Substitutions in a minibinder against a cyanobacterial WGR domain-containing protein

The target was a WGR domain-containing protein from Cyanobacteriota, and the sequence used may represent one domain of it.

Target sequence: MILDPDYPHIVLTFTYRGWCIQIDQGEWDGEVTYGAWANHDQGCAVAVPYARSRTEAVLQAKQWVNRRLQGMQSSQ

The site lay across several strands, their connecting loops and one helix of the target. Its middle was hydrophobic, formed by Trp37, Ala45, Val46 and Pro49. On one side stood Trp28 and Tyr50, near the acidic Asp29 and Glu31, and on the other were Trp19, Trp64 and Arg68.

Starting binder sequence: SPKLSVEELKEMVRSLEELQDEILDSGSFSAEIREKAIKIFSSSLSKLSKRYNADKVKKAVDDFLEDPTQEKFAMAAMAVMKFPLILIRRQ

Computed backbone of the complex, before any changes:
């Protein structure tokens, strides 16, 4: 567990292509905001800093993982 | 103007994204990476303190500067990266 329950309010956790994705729900200026964290054995990363909905955060987090993996394939 | 420009916000986010890539590529939150993170957050803090709701970002950055762990880096980075996107959305 890279994320501390006392910091983000995690509302969804799932695995996608070897990455553990955690979606948080927060608030900024009285409006609900979403973010996504990507965890791997080498570290934790901010995958999606801001999204307007849970669905958007999930989609963008998967896109982040896809781009990361595609970049690794191209570098080989 | 005392407010952050769009270009200043983009540069701040780019710097944090670049550092995040260094962490992932090396697999370590090394002393060198930690020093870079401290510099980015320290130089950005004064510009952020002039905005409404900068308190959330300031708190996360201060927590990292007090105890610079990888987890607190991720928390501060999330807050800083989110802030300019919220500002752009409101304009």
């Amino acid at each position: 567990m890279i994320l501390d329950p006392d910091y983000p309010h995690i509302v969804l956790t799932f695995t996608y292509r070897g990455w553990c994705i955690q979606i948080d729900q927060g608030e900024w200026d009285g409006e609900v905001t979403y973010g996504a964290w990507a965890n791997h054995d080498q570290g934790c990363a901010v995958a999606v800093p801001y999204a307007r909905s849970r669905t958007e955060a999930v989609l963008q987090a998967k896109q982040w993982v896809n781009r990361r993996l595609q970049g690794m394939q191209s570098s080989q | 103007s005392p407010k952050l420009s769009v270009e200043e916000l983009k540069e701040m986010v780019r710097s944090l994204e670049e550092l995040q890539d260094e962490i992932l590529d090396s697999g370590s939150f090394s002393a060198e990476i930690r020093e870079k993170a401290i510099k980015i957050f320290s130089s950005s803090l004064s510009k952020l303190s002039k905005r409404y709701n900068a308190d959330k970002v300031k708190k996360a950055v201060d927590d990292f500067l007090e105890d610079p762990t990888q987890e607190k880096f991720a928390m501060a980075a999330m807050a800083v990266m989110k802030f300019p996107l919220i500002l752009i959305r409101r304009q």

The binder was a helical miniprotein of 91 residues. Its helix 4 ran across the middle of the site toward target Trp28 and Tyr50, while helix 1 met the side bearing Trp64. All structures and binding effects described here were computed, and none should be taken as an experimental result.

1. The substitution N53I was predicted to leave binding about the same. Binder Asn53, in a loop, had formed a hydrogen bond with target Asp29, whereas the isoleucine found no stable contact. The bond was probably worth little, as is common at the edge of an interface, where water can satisfy the same polar groups. The starting design remained the parent sequence.

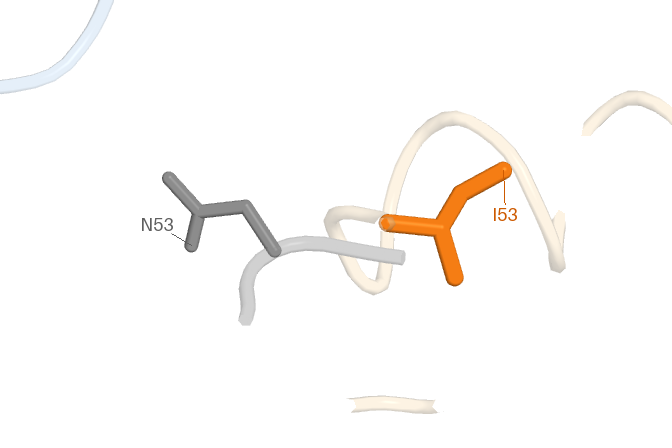
Close-up of N53I with the old binder laid onto the new pose, the old side chain in gray and the new in orange; target residues are blue in close-ups, but none is near enough to be drawn here. The close-ups each come from a single predicted structure, whose polar contacts are dashed; some don't hold up in repeat predictions, and the text doesn't count them.

2. A variant combining M81V and R90Y underperformed by a wide margin in silico. In binder helix 4, Met81 had rested against target Val46 and Pro49, and Arg90 had formed a salt bridge with target Asp29. The variant could not be placed reliably on the target, so its contacts were unknown. Valine has less reach than methionine and tyrosine lacks the positive charge of arginine, so either change could have been responsible. Neither was kept.

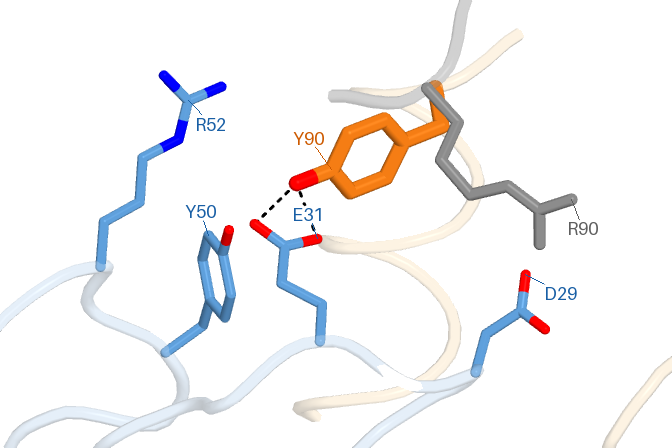
The R90Y substitution, shown with target Asp29, Glu31, Tyr50 and Arg52.

3. Together, N53D and M81K were predicted to impair binding severely. No dependable model of the complex emerged. In the parent's arrangement, Asp53 would have brought a negative charge next to target Asp29, and Lys81 would have set a positive charge against nonpolar target Val46 and Pro49. The earlier tolerance of N53I made position 81 the likelier cause, although it did not rule out repulsion from an aspartate at 53. The parent sequence was retained.

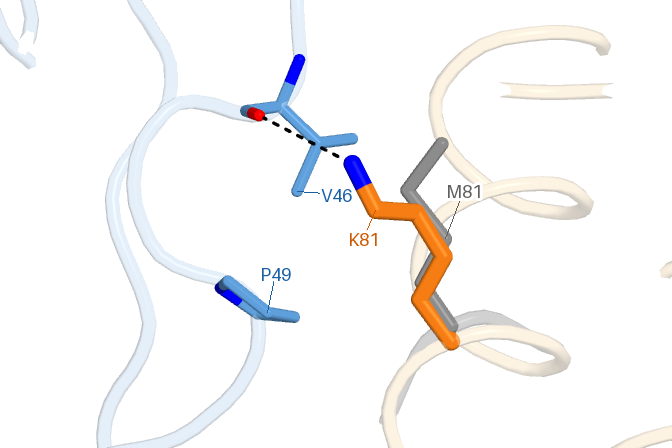
The M81K substitution beside target Val46 and Pro49.

4. The pair D25W and A74F was predicted to be harmless, though without benefit. In helix 1, binder Asp25 had made a salt bridge with target Arg68, and the tryptophan made no lasting contact in its place. In helix 4, Ala74 had touched target Trp37, while Phe74 lay against target Cys44 instead. Both positions seemed able to accept a large ring, although a loss at one could have masked a gain at the other. The pair was not carried forward.

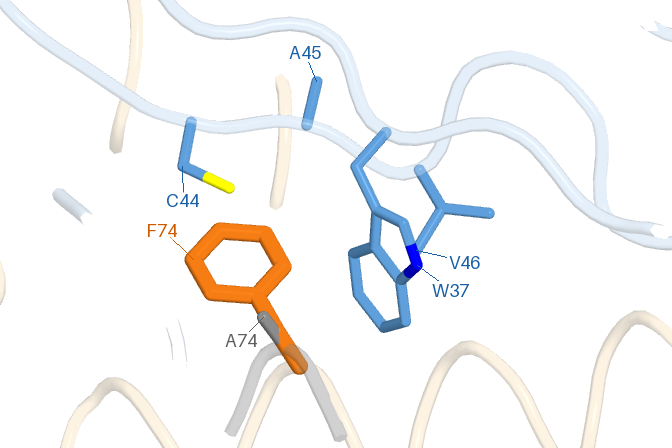
The A74F substitution with target Trp37, Cys44, Ala45 and Val46.

5. M78F was predicted to weaken binding. Binder Met78, in helix 4, had sat among target Trp37, Val46 and Pro49, and the phenylalanine kept these partners while also reaching Asp24 and Gly35. Elsewhere, binder Lys82 gained a hydrogen bond to target Thr33, but binder Lys56 and Val57 lost their packing against target Trp28, and binder Arg89 lost its packing against target Arg52. The rigid ring may have fitted only by shifting the binder, so that local gains cost contacts farther away. Methionine was retained.

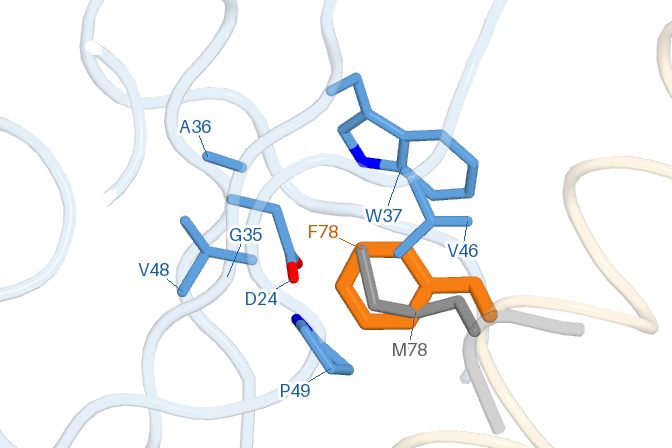
The M78F substitution among target Asp24, Gly35, Trp37, Val46 and Pro49.

6. At the same position, M78L was predicted to be very harmful. The contacts of binder Met78 with target Trp37, Val46 and Pro49 gave way to a complex too uncertain to interpret. Leucine resembles methionine in size and is also nonpolar, so hydrophobicity alone appeared insufficient. Taken with the phenylalanine result, this suggested that the pocket suited a flexible, unbranched side chain. The parent sequence did not change.

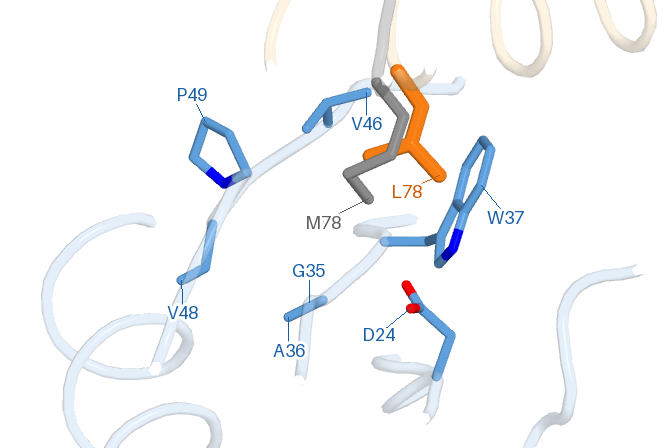
The M78L substitution, with target residues including Trp37, Val46, Val48 and Pro49.

7. With Q20Y and L24S, both in helix 1, the binder greatly underperformed in silico. Binder Gln20 had lain against target Ala45 and Val46 and made a hydrogen bond to the Val46 backbone. Binder Leu24 had nestled among target Trp19, Ala45, Trp64 and Arg68. The variant had no trustworthy bound position. Tyrosine probably could not reproduce the geometry of the glutamine amide, and serine would have covered little of the aromatic patch, but the two effects could not be separated. Both substitutions were dropped.

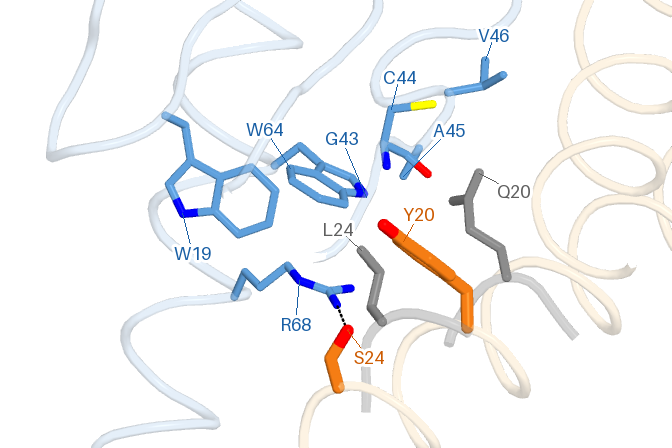
Q20Y and L24S, shown with target Trp19, Ala45, Val46, Trp64 and Arg68.

8. N53Y combined with K82Y was predicted to weaken binding sharply. Binder Asn53 had been hydrogen-bonded to target Asp29, and Lys82, in helix 4, had stretched among target Trp28, Pro49 and Tyr50. The new contacts could not be assigned with confidence. Lysine can slide its slender hydrocarbon stem between rings, where a tyrosine may have been too broad. Position 53 had already tolerated one substitution, which pointed toward K82Y without isolating it. The variant was set aside.

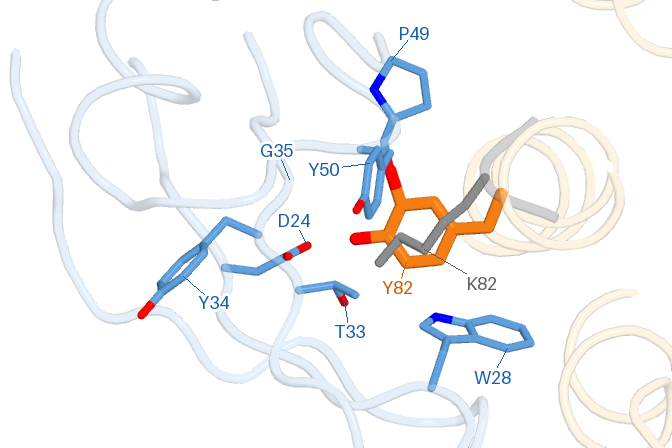
The K82Y substitution among target Asp24, Trp28, Thr33, Pro49 and Tyr50.

9. I86V performed about as well as the parent sequence in silico. Binder Ile86, toward the end of helix 4, had touched target Trp28 and Tyr50. Valine, shorter by one carbon, kept only the contact with Trp28, so reaching Tyr50 from this position appeared dispensable. With no advantage to the change, Ile86 stayed.

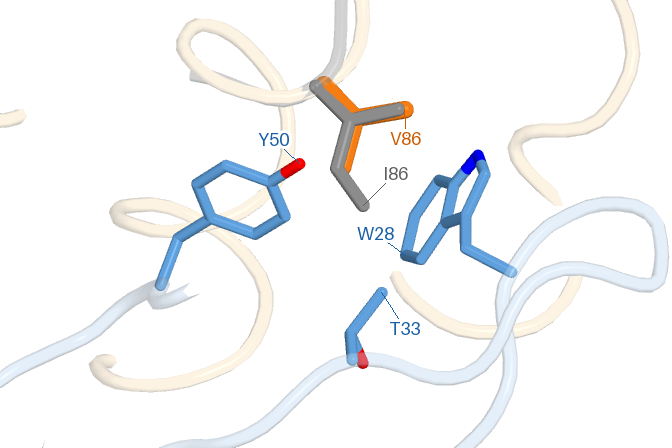
The I86V substitution near target Trp28, Thr33 and Tyr50.

10. The substitutions L24Q and A77I were predicted to impair binding greatly. Binder Leu24 had contacted target Trp19, Ala45, Trp64 and Arg68, of which the glutamine kept only Arg68. In helix 4, Ile77 made a firmer contact with target Val46, which Ala77 had only grazed. The loss of nonpolar cover over the tryptophans was a plausible cause and agreed with variant 7, where position 24 had also become polar. Crowding by Ile77 could not be excluded, and neither substitution was adopted.

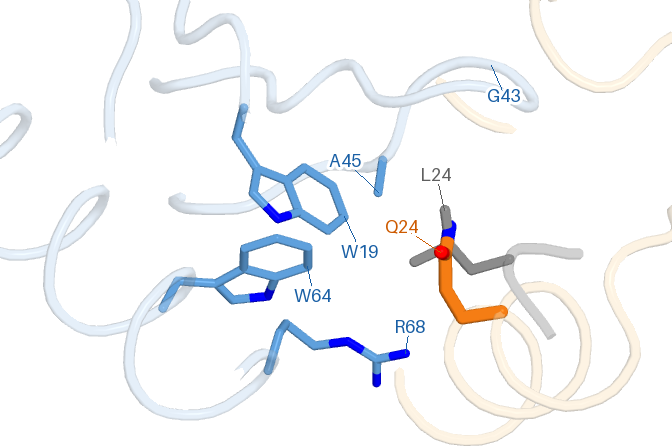
The L24Q substitution with target Trp19, Gly43, Ala45, Trp64 and Arg68.

11. Pairing Y52W with I86V was predicted to be neutral for binding. Binder position 52, in a loop, had no persistent contact with the target as either tyrosine or tryptophan. Val86 again held target Trp28 and gave up target Tyr50. Because I86V alone had also changed little, the larger ring at 52 seemed to add nothing. The starting design was still the parent sequence.

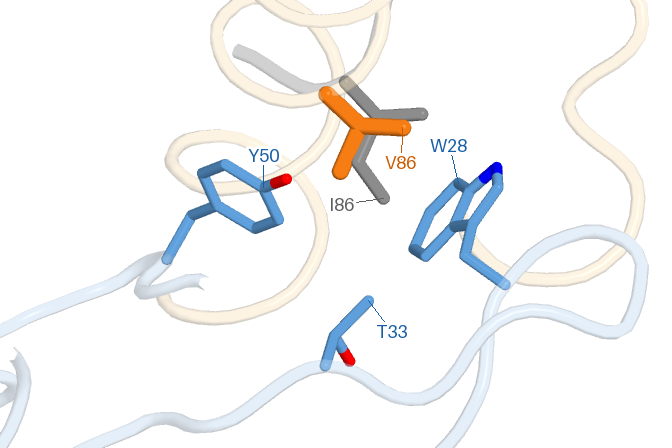
I86V in the double variant, shown with target Trp28, Thr33 and Tyr50.

12. With D21E and L24I, both in helix 1, the binder outperformed the parent sequence in silico. Binder Asp21 had scarcely reached target Arg68, whereas the longer glutamate formed a salt bridge with it. Ile24 kept the leucine's contacts with target Trp19, Trp64 and Arg68 but not Ala45, so the aromatic patch still had a nonpolar partner. Farther away, binder Gln70 came to rest against target Cys44 and made a hydrogen bond to its backbone, and binder Arg90 gained a salt bridge with target Glu31. The binder may have settled a little differently, and the gain could not be assigned to either substitution alone. This variant became the parent sequence.

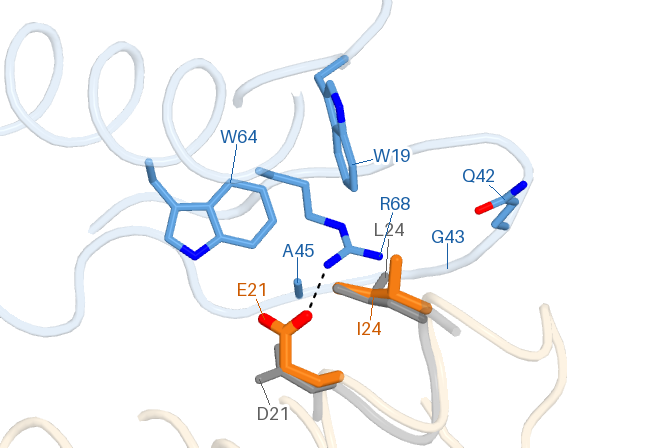
D21E and L24I, shown with target Trp19, Gln42, Ala45, Trp64 and Arg68.

13. Adding M78W and A79I to the new parent sequence was predicted to be highly harmful. Binder Met78 had occupied the space among target Trp37, Val46 and Pro49, while Ala79 had only brushed target Trp28. The prediction did not settle on a credible complex. A bulky indole at 78 would be expected to fit poorly, given the results with phenylalanine and leucine, though the larger residue at 79 may also have interfered. Both were discarded.

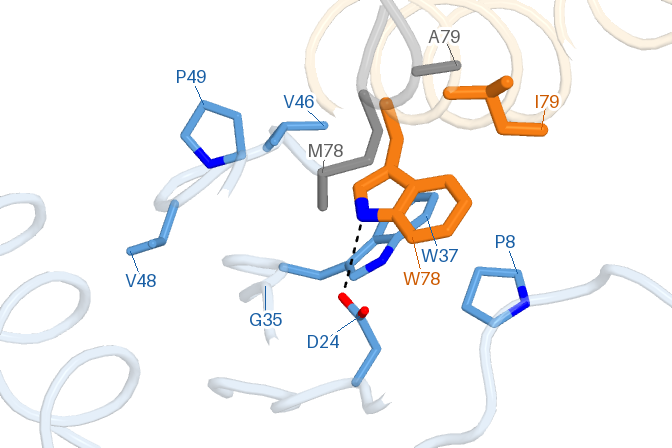
M78W and A79I, with target residues including Pro8, Asp24, Trp37, Val46 and Pro49.

14. E21H was predicted to strengthen binding. The salt bridge from binder Glu21 to target Arg68 disappeared, and the histidine had no consistent target partner. Binder Gln70 also lost its contacts with target Cys44, while binder Lys82 gained a hydrogen bond to target Thr33. These contacts did not readily explain the gain, since the same hydrogen bond had appeared in the unfavorable M78F variant. The result did suggest that a salt bridge from position 21 was unnecessary. His21 joined Ile24 in the parent sequence.

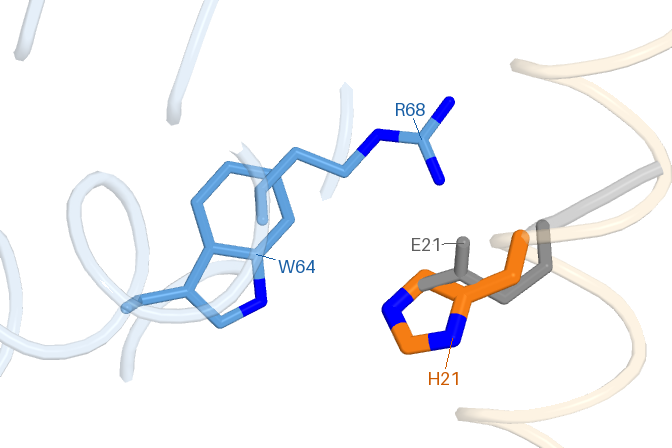
The E21H substitution with target Trp64 and Arg68.

15. The L85K variant underperformed heavily in silico. Binder Leu85, in helix 4, had covered target Pro49 and Tyr50, but the lysine kept only Tyr50. Binder Met78 also lost touch with Pro49, and binder Arg89 no longer lay against Tyr50. Binder Lys82 exchanged its hydrogen bond to target Thr33 for a salt bridge with target Asp24. A charge over this nonpolar loop probably loosened the packing along helix 4 by more than the new salt bridge could repay. Leu85 was retained.

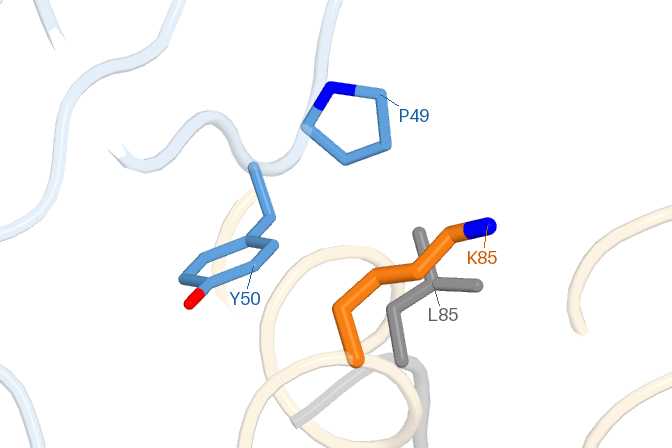
The L85K substitution beside target Pro49 and Tyr50.

16. Q20Y together with I24Q was predicted to impair binding markedly, and the variant's placement was unreliable. In the parent, binder Gln20 had touched target Ala45 and Val46 and bonded to the Val46 backbone, while Ile24 had met target Trp19, Trp64 and Arg68. As in variant 7, a tyrosine at 20 came with a polar residue at 24, so the effect of Q20Y alone stayed unknown. The parent sequence was kept.

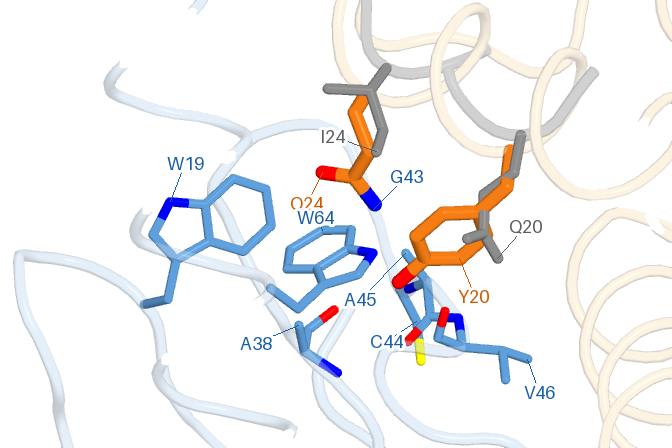
Q20Y and I24Q, with the variant laid onto the earlier design's pose and shown with target Trp19, Cys44, Ala45, Val46 and Trp64.

The best design overall was variant 14. It differed from the start by D21H and L24I and far outperformed it in silico, with a confidently predicted interface.

Final binder sequence: SPKLSVEELKEMVRSLEELQHEIIDSGSFSAEIREKAIKIFSSSLSKLSKRYNADKVKKAVDDFLEDPTQEKFAMAAMAVMKFPLILIRRQ

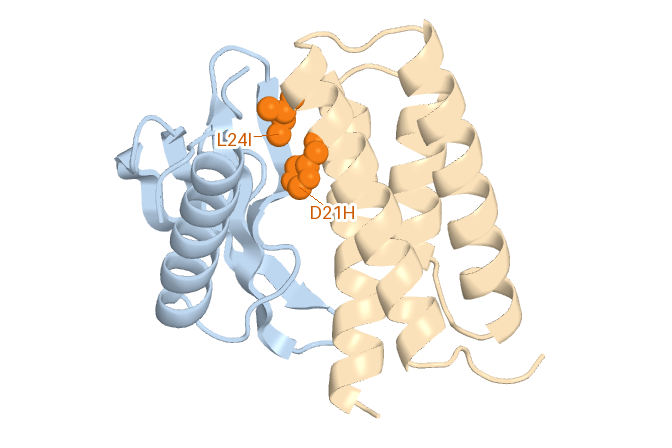
The whole final complex, with the target in pale blue, the binder in pale orange and the side chains that differ from the start as orange spheres.

Overall, the predictions favored a binder that laid well-fitted nonpolar side chains from helix 4 over target Trp37, Val46, Pro49 and Tyr50. The clearest evidence came from single substitutions: methionine was preferred to phenylalanine or leucine at binder position 78, and leucine to lysine at 85. Paired substitutions gave less direct support for keeping Met81 over target Val46 and Pro49, and the slender Lys82 beside target Trp28. In helix 1, the favored designs had isoleucine or leucine at 24, facing target Trp19 and Trp64, and kept Gln20 bonded to the target Val46 backbone. Histidine was preferred to glutamate at 21, for no evident structural reason.

Binder positions 25, 52, 53, 74 and 86 each accepted a substitution with little predicted effect, and extra contacts or salt bridges were no guarantee of improvement. The predictions argued against rings or branching at 78 and a positive charge at 85. Less certainly, they also argued against a polar residue at 24, a short or charged one at 81 and an aromatic one at 82.